The target is a bacterial acyl carrier protein.

Target sequence: MKNYICEIFAHNVGLSPSEIFENDLTLSEIIAHSDNLHNSIDLMEVFAKTANIIEKEYGVNVRLPAFSLDTPISKVLEVFLLETQKV

Starting nanobody, numbered sequentially: QVQLVETGGGLVQAGGSLRLSCAASGNIYSVEAMGWYRQAPGKQRELVAAIDDDGNIKYADSVQGRFTISRDNAKNAVYLQMNSLTPEDTAVYFCNALIYTIDGPGGGYIYWGQGTQVTVSS

Predicted complex (target, then binder):
């Protein structure tokens, strides 16, 4: 579950899971490394896309909390993982 | 503490119009971007419209020409004027924003509203 959520997020930002997971990049660092994210609108859209995939694959409702741009990816993944467990 | 509050939803007949408002309140330094998403029952969230502080605007293809996004920087608010509504526009509409707070560290925060229901009857 956690590794799959990591793969989904990495796909949506255009980076490999190893690039973001092994270094525990923050959201701001992910923006800086991604060629796919050009502005704040693109970043906000990634969260919606990730939530959509999780809801479809696991049959759950994902509520998106506030995220700091300084949040490391491990904390972001914990939020999504907790949402999958609230069924 | 920042909160996003959506208003302006409701029931409207097909061909009608609605204007959604989303206001950010709290200890706000700047609002970098605001946008609207919608989700109908059993469907995925989709971007409807977004606007940033550099003048970039993005619309979903399905609403292009019918919906207009605008912002009021003095009120930290975004508006969505929805014209020529059809039953396919029925959904919960959520606003979101990237906001920097006055007392916060250097990073911004992405916030999401609770959503407002729009229902378009035939």
């Amino acid at each position: 579950m956690k590794n799959y959520i990591c793969e989904i997020f990495a796909h949506n930002v255009g980076l490999s899971p190893s690039e973001i997971f092994e270094n525990d990049l923050t959201l701001s660092e992910i923006i800086a490394h991604s060629d796919n994210l050009h502005n704040s609108i693109d970043l906000m859209e990634v969260f919606a896309k990730t939530a959509n995939i999780i809801e479809k694959e696991y049959g759950v409702n994902v509520r998106l909390p506030a995220f700091s741009l300084d949040t490391p990816i491990s904390k972001v993944l914990e939020v999504f993982l907790l949402e999958t467990q609230k069924v | 503490q920042v909160q996003l509050v959506e208003t302006g939803g409701g029931l409207v007949q097909a061909g009608g119009s609605l204007r959604l408002s989303c206001a950010a309140s709290g200890n706000i330094y700047s609002v970098e971007a605001m946008g609207w998403y919608r989700q109908a029952p059993g469907k995925q969230r989709e971007l409807v419209a977004a606007i940033d502080d550099d003048g970039n605007i993005k619309y979903a293809d399905s609403v292009q020409g019918r919906f207009t996004i605008s912002r009021d920087n003095a009120k930290n608010a975004v508006y969505l004027q929805m014209n020529s509504l059809t039953p396919e526009d029925t959904a919960v509409y959520f606003c979101n924003a990237l906001i920097y707070t006055i007392d916060g560290p250097g990073g911004g925060y992405i916030y999401w509203g609770q959503g407002t229901q729009v229902t378009v009857s035939s």

Every structure and every effect on binding here is a computed prediction, not a measurement.

## Mutant 1

Where do A33→G and Y111→R belong: stronger binder, weaker binder, or no change? No change is predicted. In CDR1, glycine only grazes the target's M44, which alanine rested against. In CDR3, arginine meets the target's A66 as tyrosine did. The starting design remains the baseline.

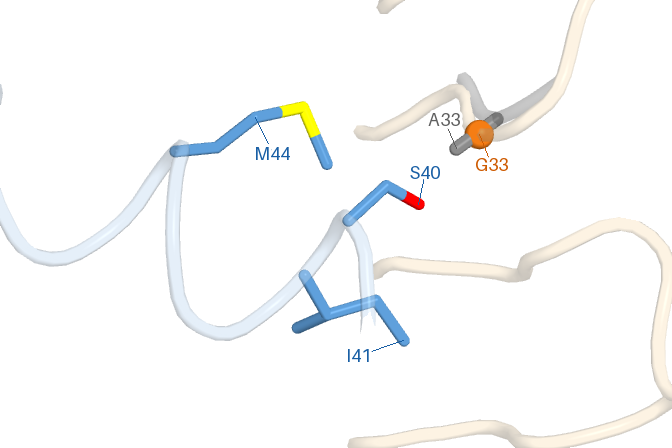
A33→G near S40, I41 and M44, with the old side chain gray, the new orange and target residues blue. Each close-up shows one of several predicted models, with close polar atoms joined by dashes; some don't hold up in repeat predictions, and the text doesn't count them.

## Mutant 2

What do E32→D and Y109→V do to affinity? They are predicted to raise it. Residue 32 still just brushes the target's S40, while valine in CDR3 keeps tyrosine's contacts with target F67 and S68 and adds A66. A compact side chain may suit this loop, though neither mutation is isolated. Both enter the baseline.

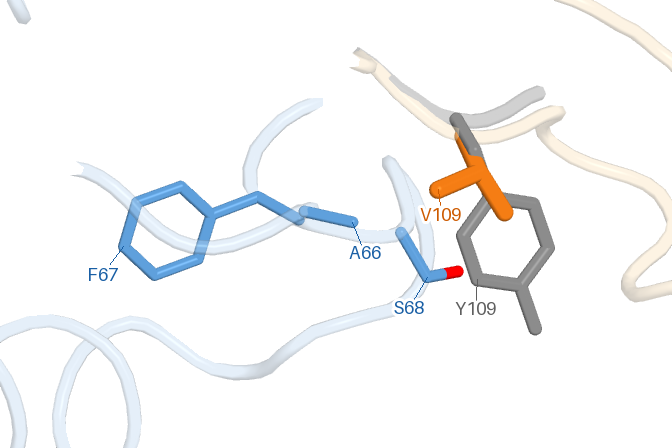
Y109→V beside target A66, F67 and S68.

## Mutant 3

If we introduce I110→Y, should the binder improve? No, expect a decline. Tyrosine keeps isoleucine's contacts with target M44 and L69 and its backbone hydrogen bond to F67. It also reaches L43 and F47 and hydrogen-bonds to the S40 backbone. These gains leave the decline unexplained, and the baseline stands.

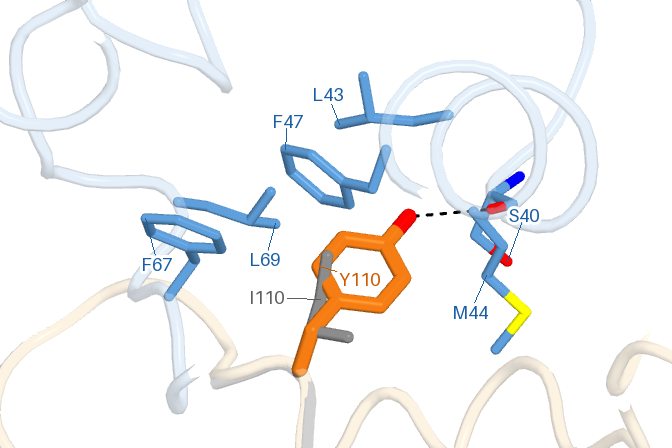
I110→Y among target S40, L43, M44, F47, F67 and L69.

## Mutant 4

Do G104→R and I110→Y make a stronger, weaker or unchanged binder? A weaker one, by prediction. Glycine had no lasting contact, whereas arginine hydrogen-bonds to target S68 and forms a salt bridge with D70. Tyrosine sits as before, and the added charge pair fails to rescue it.

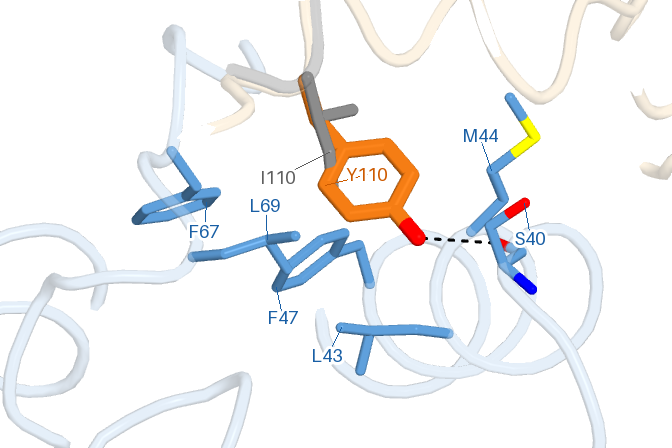
I110→Y with target S40, L43, M44, F47, F67 and L69.

## Mutant 5

How do A33→R, N56→S, N96→G and Y111→W affect affinity? They lower it sharply in the prediction. Arginine trades target S40 for N39, serine loses faint contacts with N39 and I41, and glycine nearly lets go of M44. Tryptophan still meets A66. Crowding at 33 or a gap at 96 could be responsible.

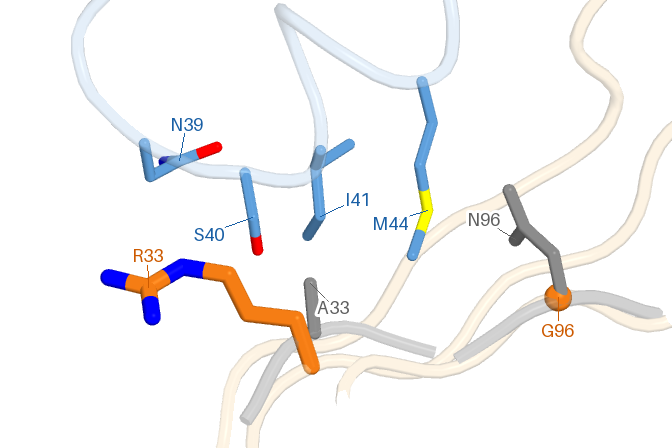
A33→R and N96→G near target N39, S40, I41 and M44.

## Mutant 6

Should G107→I with I110→Y bring an improvement? No, a decline is expected. Isoleucine leans against target L69 and D70 but gives up glycine's backbone hydrogen bond to D70. Tyrosine repeats its contacts and, since it loses ground alone, may account for the result.

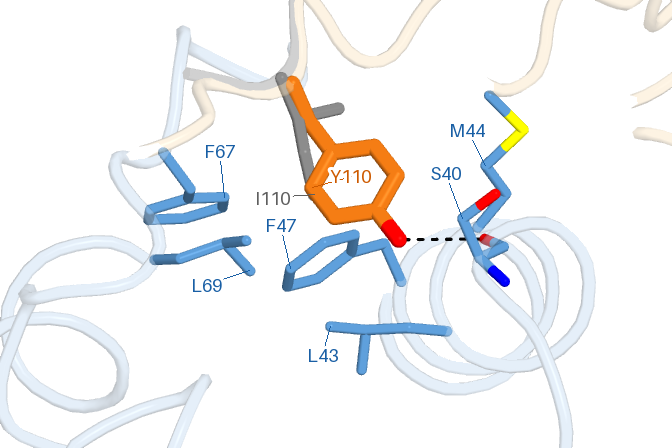
I110→Y facing target S40, L43, M44, F47, F67 and L69.

## Mutant 7

Stronger, weaker or unchanged: where do K58→W, G108→L, V109→M and I110→Y fall? Far weaker, as computed, with no reliable placement on the target. Tryptophan cannot make lysine's salt bridge to target E45, and the other three alter the stretch that lay along A66 to L69. We cannot assign individual blame.

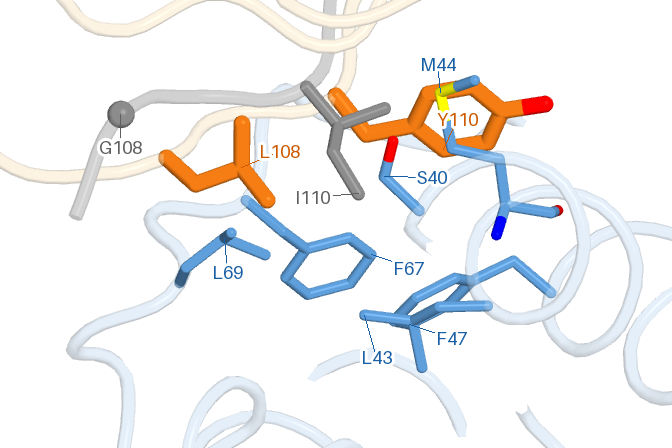
I110→Y and G108→L laid onto the baseline's pose, near target S40, M44, F67 and L69.

## Mutant 8

What happens to affinity with D32→P, A50→S, G106→D and G107→T? Predicted affinity holds steady. Residues 32 and 106 lose marginal contacts, and serine meets target I41 as alanine did. Threonine touches L69 and hydrogen-bonds to D70, perhaps making up for glycine's bond there. We keep the baseline.

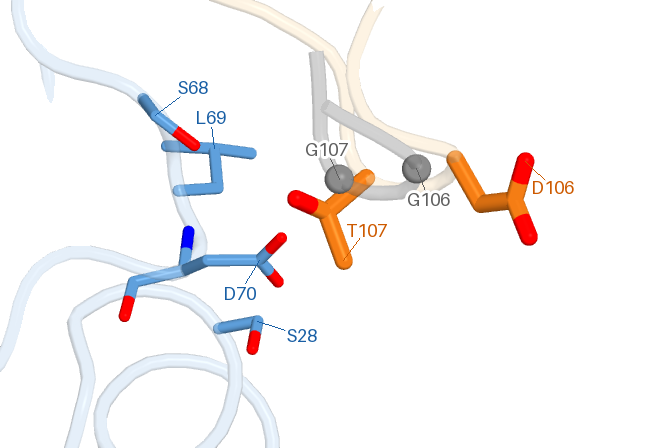
G107→T and G106→D near target S68, L69 and D70.

## Mutant 9

Would I51→T, D52→T, N96→P and I110→Y improve the binder? Yes, improvement is expected. In CDR2, residue 51 stays peripheral, while T52 adds target N39 to its I41 contact. Proline replaces a polar amide against M44. Tyrosine again reaches L43, F47 and S40, and the binder's A33 backbone now hydrogen-bonds to S40.

Since tyrosine alone was unfavorable, its companions seem to accommodate or outweigh it. All four join the baseline.

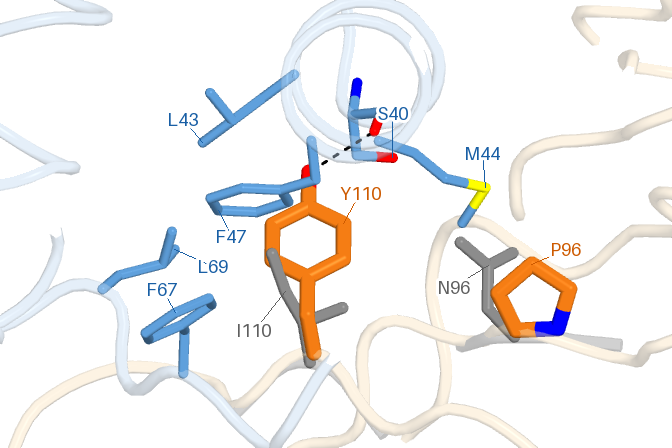
I110→Y and N96→P with target S40, L43, M44, F47, F67 and L69.

## Mutant 10

Which bin takes G107→S and G108→I: stronger, weaker or unchanged? Much weaker, the prediction says. Serine loses the backbone hydrogen bond to target D70. Isoleucine keeps the one to L69 and adds side-chain contact, but may strain a loop that relies on glycine's flexibility.

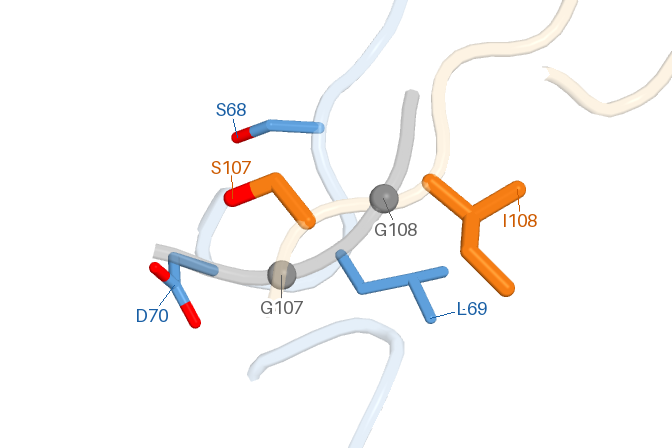
G108→I and G107→S beside target S68, L69 and D70.

## Mutant 11

What do D32→L, P96→G, L98→F and Y110→W do to affinity? They cut predicted affinity steeply, leaving no trustworthy binding arrangement. Leucine cannot make aspartate's hydrogen bond to target S40, glycine removes the side chain against M44, and larger rings replace residues touching L69. Any of these could contribute.

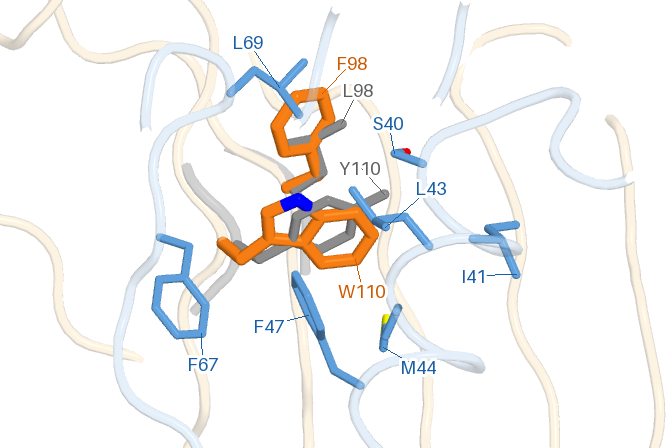
Y110→W and L98→F with target S40, L43, M44, F47 and L69.

## Mutant 12

If we make G108→D and Y110→W, should we expect better? No, expect a large decline. Aspartate keeps the backbone bond to target L69 but sets a charge against that hydrophobic residue. Tryptophan loses L69 and the hydrogen bond to S40, and the binder's A33 loses its S40 bond too.

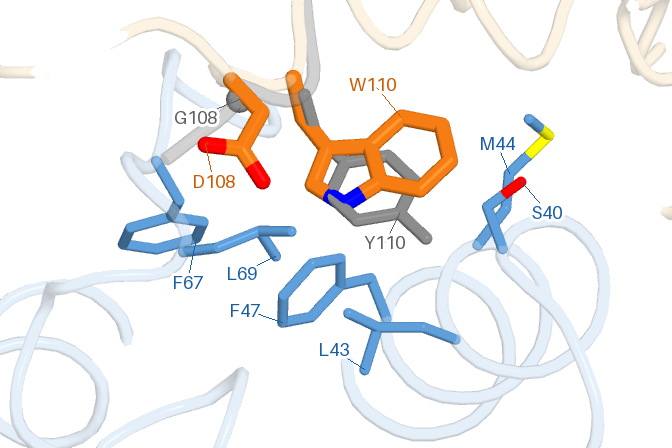
Y110→W and G108→D near target S40, M44, F67 and L69.

## Mutant 13

Do D32→I, A33→T, N56→D and G108→D strengthen binding, weaken it or leave it alone? They are predicted to weaken it greatly. Isoleucine drops the hydrogen bond to target S40. Threonine bonds to S40 through its side chain instead of its backbone and shifts from I41 to M44. Residue 56 stays marginal. D108 again abuts L69, a recurring suspect never tested alone.

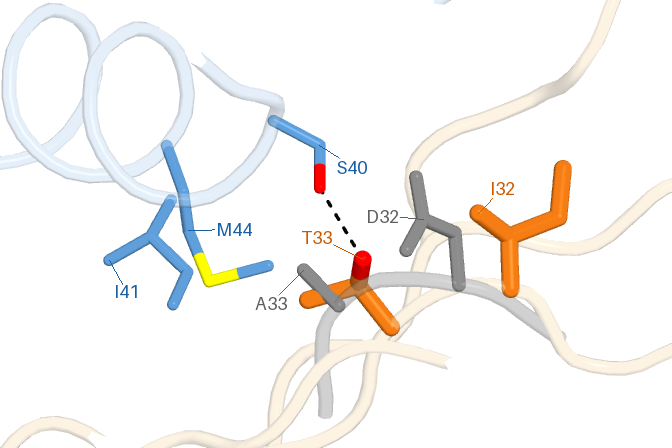
A33→T and D32→I beside target S40, I41 and M44.

## Mutant 14

How does P96→A affect affinity? It raises predicted affinity. Alanine keeps proline's contact with target M44, and the binder's A33 now reaches that methionine too. A methyl group probably leaves room for M44 while freeing the backbone from proline's constraint. A96 enters the baseline.

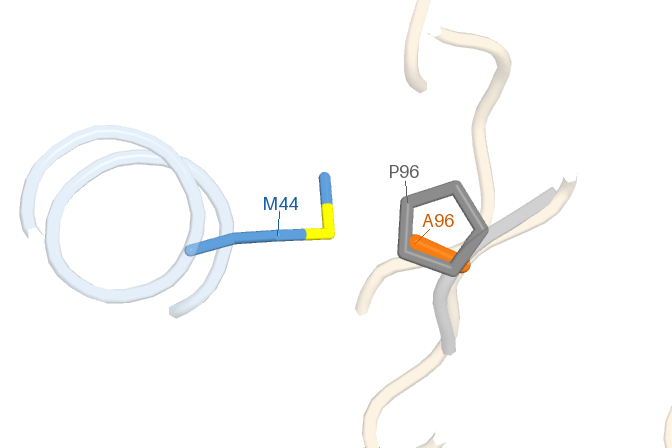
P96→A against target M44.

## Mutant 15

Should N56→K with A96→F improve matters? No, a steep decline is expected. Lysine comes closer to target N39, and phenylalanine still touches M44. However, the binder's A33 loses I41 and M44, and framework Y37 loses its hydrogen bond to the E45 backbone. The ring may wedge the surfaces apart.

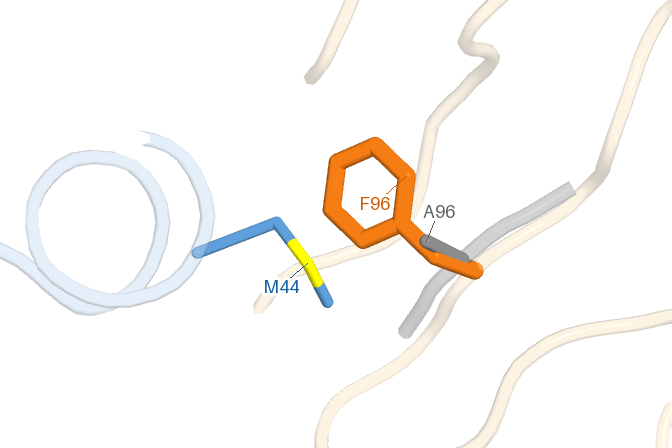
A96→F against target M44.

## Mutant 16

Is A96→N, which restores the starting residue, stronger, weaker or unchanged? Far weaker, by prediction. Asparagine still touches target M44, but framework W112 no longer does, and the binder's Y37 loses a hydrogen bond to E45. A larger, polar group seems ill suited beside this methionine.

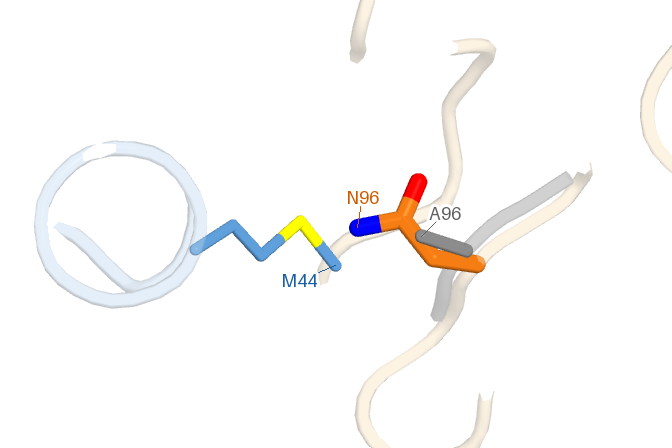
A96→N against target M44.

## Mutant 17

What do Y110→W and Y111→L do to affinity? They lower it markedly in the prediction. Tryptophan again forfeits target L69 and the hydrogen bond to S40, while leucine scarcely reaches A66. The binder's A96 also loses M44, suggesting that the larger ring displaces its neighbors.

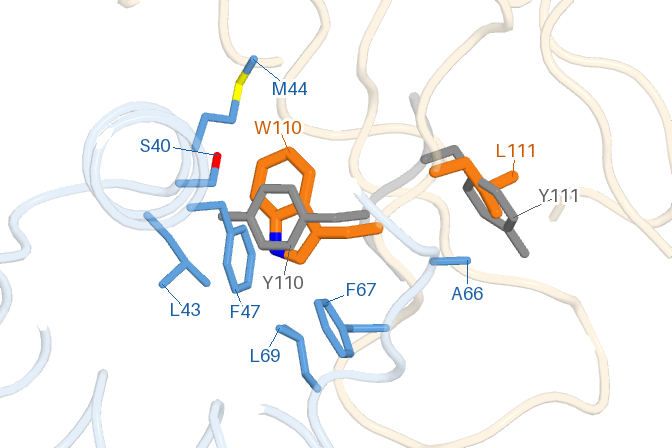
Y110→W and Y111→L near target S40, M44, A66 and L69.

## Mutant 18

With P105→T and G106→H, should we expect improvement? No, expect no meaningful change. Threonine loses proline's fleeting contacts with target S68 and D70, and histidine skims D70 as glycine did. This part of CDR3 appears peripheral, and the baseline stays.

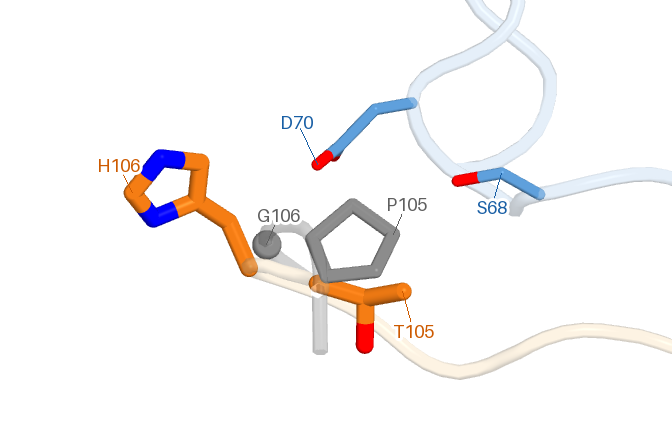
G106→H and P105→T near target S68 and D70.

## What the target wants

The best design is mutant 14, carrying E32→D, I51→T, D52→T, N96→A, Y109→V and I110→Y. It is predicted to bind far better than the start, with a confidently modelled interface.

Final sequence: QVQLVETGGGLVQAGGSLRLSCAASGNIYSVDAMGWYRQAPGKQRELVAATTDDGNIKYADSVQGRFTISRDNAKNAVYLQMNSLTPEDTAVYFCAALIYTIDGPGGGVYYWGQGTQVTVSS

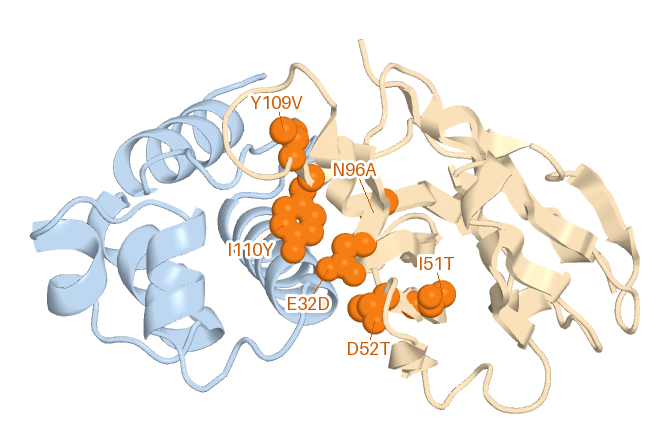
The final complex, with the target pale blue, the binder pale orange and changed side chains as orange spheres.

The predictions favor close hydrophobic contact around the target's M44, with a small nonpolar side chain at binder position 96, best of all alanine, and A33 alongside. Y110 reaches target L43, F47 and L69 and hydrogen-bonds to S40, but appears in an improved design only with changes at 51, 52 and 96. The backbones of binder G108 and Y110 pair with target L69 and F67, with compact V109 between them.

Around this core, binder D32 hydrogen-bonds to S40 and T52 meets N39 and I41. Binder Y37 and K58 engage the target's E45, and R45 forms a salt bridge with E55. Positions 105 and 106 appear tolerant.

The predictions argue against asparagine at 96 and, less certainly because they only come with other mutations, against phenylalanine or glycine there, tryptophan at 110 and any replacement of G108. They favor a good fit over simply adding contacts.